Biochemist: The target is a DUF5318 domain-containing protein from Actinomycetota, possibly just one domain of it: MRKGRIDYRMQRRATLGAVAAGRRSREDVCDAHPDLLRAGTHIGTPVAESCPVCDADELRHVHYVFDGRTPKSQGGRAVPRENLTRQQERYGDLDVYTVEVCVLCHWHHLVESFLLLARDPDSATSG

The starting binder is an antibody Fv: VH: QLQLQESGPGLVKPSETLTLTCTVSGGSDDILNANWVWIRQPPGKGLEWIGHIGFFLLESYNPSLKSRVTVSVDTSKNQFSLKLNSVAATDTALYYCARLIYGGNTTRFSIWGQGTLVTVSS VL: QSALTQPASVSGSPGQSITISCTGTSSDTDNYYYVSWYQQHPGKAPELMIYKDKERPSGVSDRFSGSKSGNTASLTISGLQAEDEADYYCSSVNRGGVDVFGGGTKLTVL

Computed backbone of the complex, before any changes:
Amino acid sequence: MRKGRIDYRMQRRATLGAVAAGRRSREDVCDAHPDLLRAGTHIGTPVAESCPVCDADELRHVHYVFDGRTPKSQGGRAVPRENLTRQQERYGDLDVYTVEVCVLCHWHHLVESFLLLARDPDSATSG
Amino acid sequence: QLQLQESGPGLVKPSETLTLTCTVSGGSDDILNANWVWIRQPPGKGLEWIGHIGFFLLESYNPSLKSRVTVSVDTSKNQFSLKLNSVAATDTALYYCARLIYGGNTTRFSIWGQGTLVTVSS
Amino acid sequence: QSALTQPASVSGSPGQSITISCTGTSSDTDNYYYVSWYQQHPGKAPELMIYKDKERPSGVSDRFSGSKSGNTASLTISGLQAEDEADYYCSSVNRGGVDVFGGGTKLTVL
């Protein structure tokens, strides 16, 4: 069950606008962390949208999870999208961050974040 | 434009823990969309990398300092921090925070704070 | 000692060109490990002058140029001016993913 969703589309649009206007260089925004690139390549979910900077068909979604057992200062774990429920079942409630990354030009941006909670077994109205 | 400002104590006693904070302002959308670095410079000496804090708190540290160093992010305050345990006189330095840009197999530090001097003395 | 070796100092007269070298082992300055250069005036933070061996950030004068041959990178400053007097640091990433700075070069304008 997902709660507390944050949508980063406005920040993404502003960043891309700054690039298009020449206020920020492509190299400033195409600076994906090497671990994010590796995760995008090996466990990223391809998306239909092309990269907004280089237009290549190389955009991926990566999901980072934080559980209550590990300090956030140690970083999150990248997990395949299909494993999110199993991660929640094993580790409890998760903070999930979805990131887009272009594995070609190294563009990256937050897409969304949310809490992935255990389903309330008694809730008939839970969405 | 993006601006970085270090803050923290100017004086720390030996064996104590140094905590520094970098406040990010002036155009950053979200501190989690960027990569950050701590660098220090002992008086009259060269620059020394301390550690990165990256996307979703992905971290790497200078091996010579790794056992004593942690970094963290506070997204509500748009800040990232450095914690250095068990300080000694050799940790006396000007401490900088900077924006880190990854470029393939390399890094660069594009925007720097003004630096804050930390003296370790009894 | 740093894995990136720079001369301790260089000097030149106004209008001349000078070159500062940055030499490492093949693993530190190989074609896979780009070099960056930073200028630091006394009492101020470093500024990025060159990255990826030869690229200039917006706002950096074209009097500053970078190159690399083998395991030696070079920063060249043409048309030397008094305000170029500063400390210059090269940097790279070694095989272990560790950022390394050269020991620094003091440039004196005579």

Numbering is sequential along each chain. H: and L: mark heavy and light chain residues, and unprefixed residues are the target's. What is the site like?

Structural biologist: All the structures, and the effect of every replacement, come from computational prediction rather than measurement. Part of the site is hydrophobic: L36, Y64, F66, Y97, V99 and L110 meet H:F55 and H:F56 of CDR-H2. Another part is acidic, with E27, D28 and D31 facing CDR-H3, while L:Y51 and L:K52 also reach E27. CDR-H1 touches T15, Y97, H109 and L110.

Biochemist: The starting design is our incumbent, the best so far. How does H:N33T compare?

Structural biologist: Predicted affinity decreases sharply. In CDR-H1, H:N33 rests against H109 and L110 and hydrogen-bonds to the L110 backbone. Threonine still touches L110 but loses H109 and the hydrogen bond, perhaps because its hydroxyl lacks the amide's reach. New contacts elsewhere, including H:D30 with L110 and H:F55 with the target's H33, do not compensate.

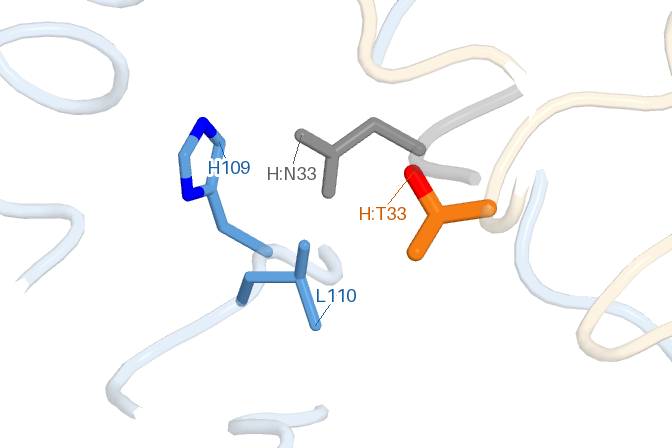
H:N33T beside H109 and L110, with the old side chain gray, the new one orange and target residues blue. Each close-up shows one of several predicted models, with close polar atoms joined by dashes; the discussion ignores those that don't recur across predictions.

Biochemist: What about H:F56N, in CDR-H2?

Structural biologist: This mutant underperforms badly in silico. The phenylalanine nestles among Y64, F66, Y97, V99 and L110, a natural setting for an aromatic ring. With asparagine, the antibody cannot be placed reliably on the target. A small polar amide is probably a poor cover for so much hydrophobic surface.

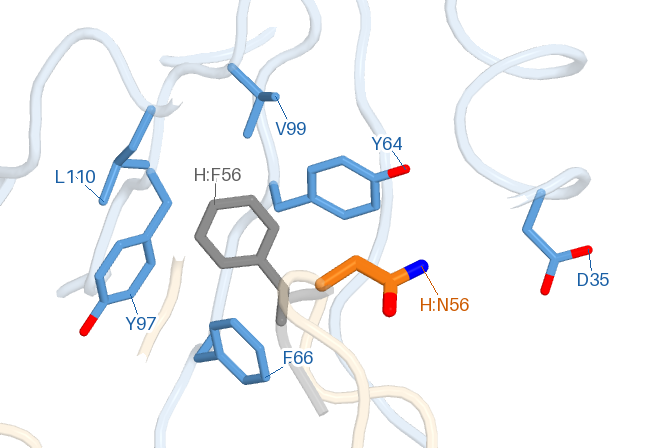
H:F56N with target residues Y64, F66, Y97, V99 and L110.

Biochemist: And tryptophan in CDR-H1, H:N33W?

Structural biologist: It is predicted to impair binding severely. The modelled complex is too uncertain to assign new contacts. The bulky indole may be unable to fit beside H109 and L110 while reproducing asparagine's bond to the backbone.

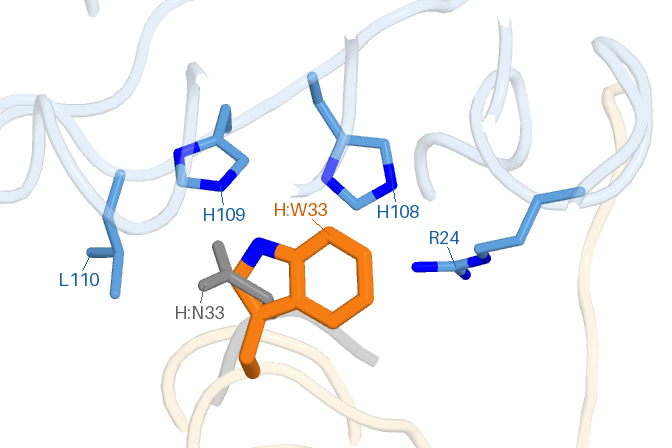
H:N33W with target residues R24, H108, H109 and L110.

Biochemist: What does H:N33G do at the same position?

Structural biologist: Predicted affinity decreases steeply, and no dependable arrangement emerges. Glycine has no side chain to lean on H109 or bond to L110, and it may loosen the loop. Excess bulk therefore cannot explain every result here.

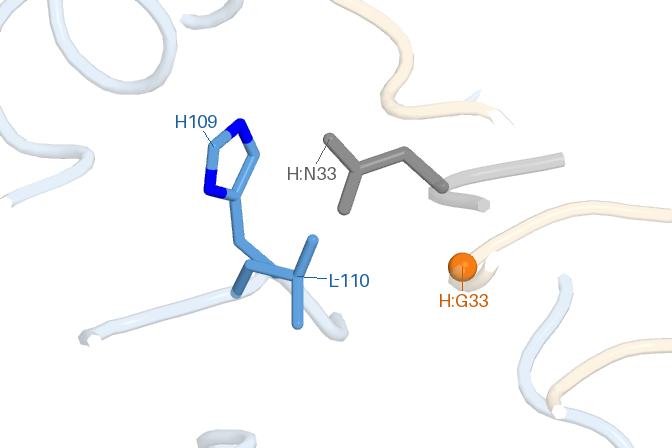
H:N33G with target residues H109 and L110.

Biochemist: How does H:L100H fare, in CDR-H3?

Structural biologist: It underperforms the incumbent in silico by a wide margin. The leucine only grazes D31, and the mutant's placement is uncertain, so the contacts don't explain this. Leucine might support the loop's shape, but that is conjecture.

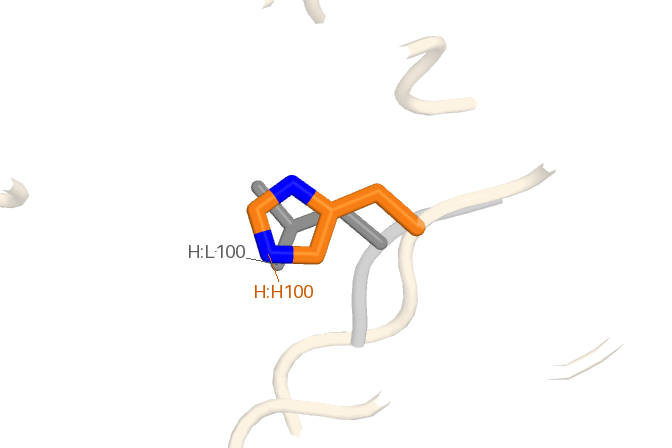
H:L100H, with no target residue near enough to be drawn.

Biochemist: Back in CDR-H1, what happens with H:N33M?

Structural biologist: There is a large decrease in predicted affinity. Methionine lies against H108 as well as H109 and L110, but the hydrogen bond to the L110 backbone disappears. Elsewhere, H:L58 gains contact with D35, while H:R99 and H:I101 let go of D28. Together with threonine, tryptophan and glycine, this suggests that asparagine's particular hydrogen-bonding geometry matters more than added surface contact.

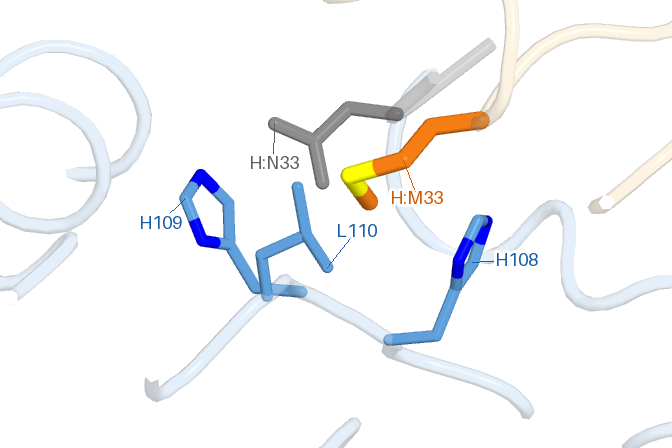
H:N33M with target residues H108, H109 and L110.

Biochemist: What about exchanging rings in CDR-H3, with H:Y102H?

Structural biologist: That replacement is predicted to impair binding greatly. The tyrosine sits against the target's H33 and P34 and hydrogen-bonds to H33. The mutant gives no trustworthy structure, but histidine's smaller, more polar ring plausibly cannot supply the same reach and packing.

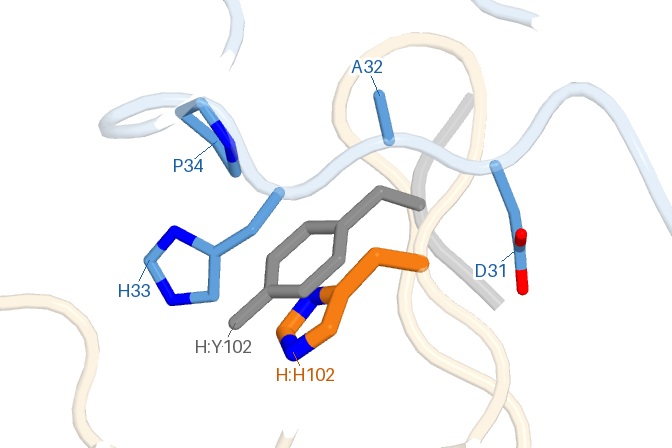
H:Y102H with target residues D31, A32, H33 and P34.

Biochemist: And H:D29L, in CDR-H1?

Structural biologist: In silico, it underperforms heavily. The aspartate accepts a hydrogen bond from T15, which leucine's hydrocarbon side chain cannot do. Where the leucine ends up is unresolved, so I can only infer that this position prefers a polar group.

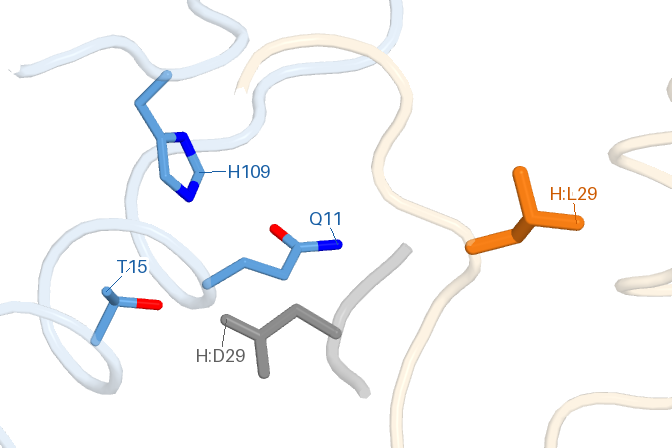
H:D29L overlaid on the incumbent's pose, with target residues Q11, T15 and H109.

Biochemist: How does H:R99Y compare?

Structural biologist: Predicted affinity decreases markedly. This CDR-H3 arginine forms a salt bridge with D31 and a hydrogen bond to the D28 backbone, although it lies near the positive R24. Tyrosine would remove that repulsion along with the salt bridge, and the prediction no longer settles on a binding mode. The attraction to D31 seems worth the cost of approaching R24.

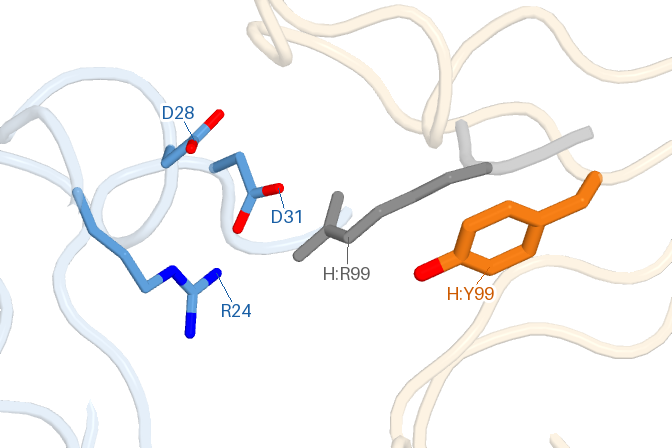
H:R99Y with target residues R24, D28 and D31.

Biochemist: What is the result for H:Y102G?

Structural biologist: The mutant strongly underperforms in silico, and its position on the target is unclear. Glycine removes the ring that covers the target's H33 and P34 and may make CDR-H3 more flexible. Since histidine also falls short, the position appears to need something of tyrosine's size and shape.

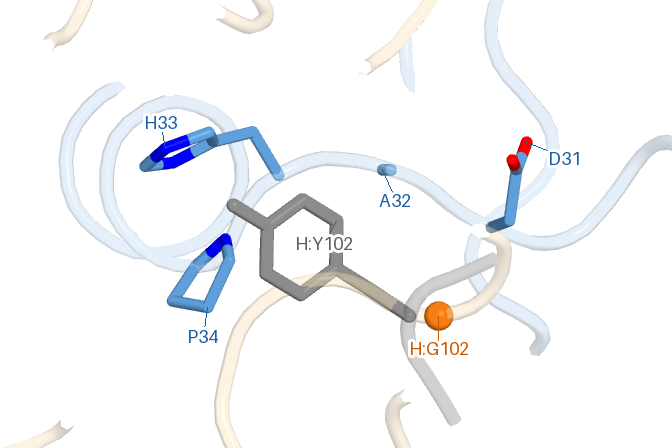
H:Y102G superimposed on the incumbent's pose, with target residues D31, A32, H33 and P34.

Biochemist: And H:L58D, in CDR-H2?

Structural biologist: It is predicted to impair binding, though less drastically than the preceding replacements. Leucine lies against the target's H33. Aspartate gives up that contact and brings a negative charge close to D35, so lost packing and repulsion probably both contribute.

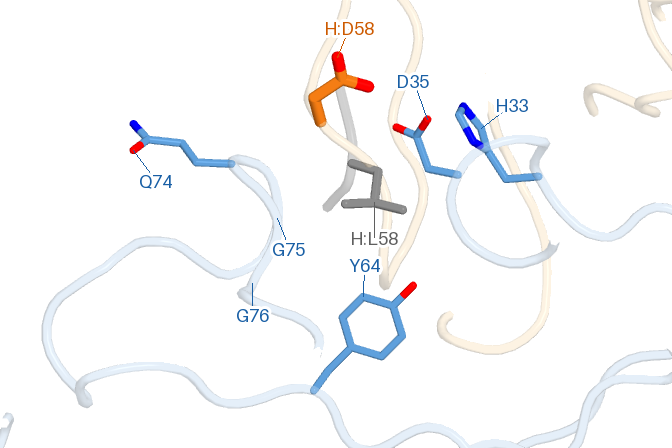
H:L58D with nearby target residues, including H33, D35 and Y64.

Biochemist: What does H:R108G do?

Structural biologist: It causes a steep decrease in predicted affinity, leaving the starting design as the incumbent. This CDR-H3 arginine makes a salt bridge with E27, whereas the glycine mutant cannot be positioned with confidence. Losing a positive side chain beside the acidic stretch is one likely cause, and a looser loop is another.

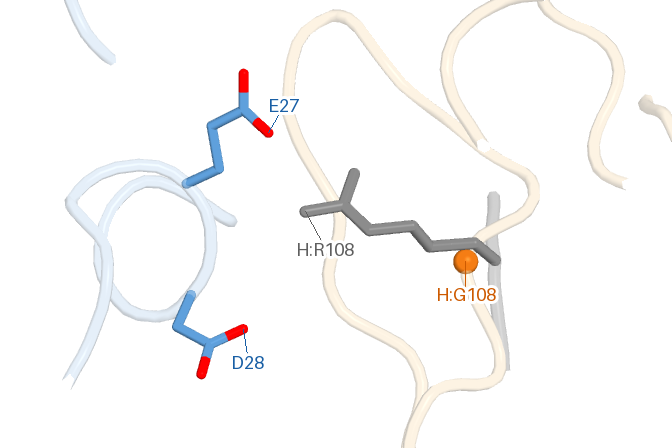
H:R108G overlaid on the incumbent's pose, with target residues E27 and D28.

Biochemist: How about H:I101Y, in the same loop?

Structural biologist: It outperforms the starting design in silico and becomes the incumbent. Tyrosine lies against D28 and D31, just as isoleucine does. Meanwhile H:R99 loses its hydrogen bond to the D28 backbone, and H:R108 loses its salt bridge with E27, so the contacts don't account for the gain. A ring bearing a polar group may simply suit these acidic neighbors better than a purely hydrophobic side chain.

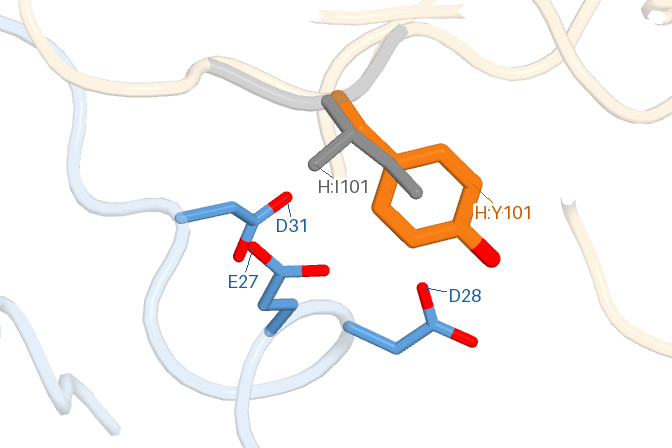
H:I101Y with target residues E27, D28 and D31.

Biochemist: From that incumbent, what does H:Y101H do?

Structural biologist: Predicted affinity increases, and histidine is carried forward. It keeps the packing against D28 and D31 and adds hydrogen bonds to D31 and the D28 backbone. Its compact ring, with nitrogens able to donate hydrogen bonds, plausibly matches this oxygen-rich surface. Other gains may contribute: H:D30 hydrogen-bonds to Q11, H:F55 meets H108, and H:R108 hydrogen-bonds to the E27 backbone.

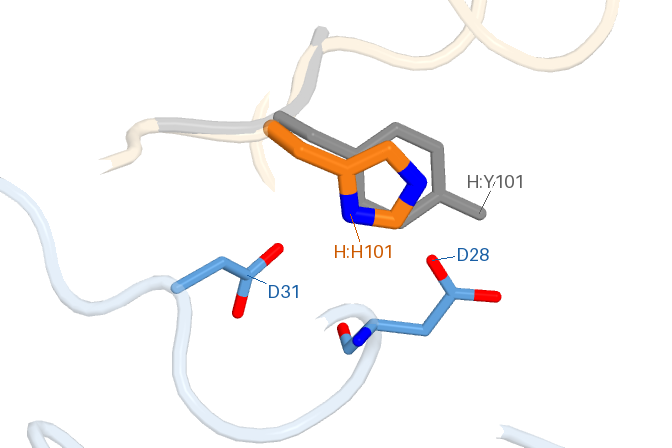
H:Y101H with target residues D28 and D31.

Biochemist: Which design is best overall?

Structural biologist: The one whose only difference from the start is H:I101H. It far outperforms the starting design in silico, and its interface is predicted with confidence.

Its sequence is: VH: QLQLQESGPGLVKPSETLTLTCTVSGGSDDILNANWVWIRQPPGKGLEWIGHIGFFLLESYNPSLKSRVTVSVDTSKNQFSLKLNSVAATDTALYYCARLHYGGNTTRFSIWGQGTLVTVSS VL: QSALTQPASVSGSPGQSITISCTGTSSDTDNYYYVSWYQQHPGKAPELMIYKDKERPSGVSDRFSGSKSGNTASLTISGLQAEDEADYYCSSVNRGGVDVFGGGTKLTVL

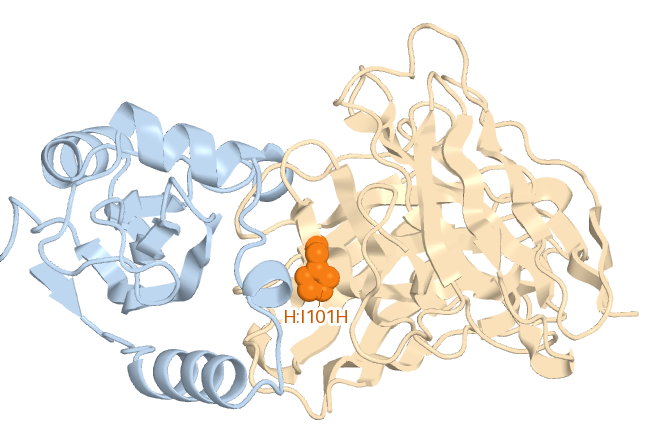
The whole final complex, with the target pale blue, the binder pale orange and the H:I101H side chain as orange spheres.

Biochemist: So what does this target want from a binder?

Structural biologist: The predictions favor aromatic cover for the hydrophobic surfaces, with H:F56 among Y64, F66, Y97, V99 and L110, and H:Y102 against the target's H33 and P34. They also favor the amide of H:N33, bonded to the L110 backbone.

Along the acidic stretch, they favor positive charges and hydrogen-bond donors: H:R99 at D31, H:H101 at D28 and D31, and H:R108 at E27 and D28. Exact partners can shift, since in the final model H:R108 makes its salt bridge with D28, and the acidic H:D29 pairs with R24. H:L32, H:F55, L:Y51 and L:K52 also take part, though no mutant tests them.

The predictions argue against shrinking H:F56 or H:Y102, replacing H:N33, removing the charged side chains of H:D29, H:R99 or H:R108, or putting an acid near D35. They also favor keeping H:L100, even though it has little contact with the target.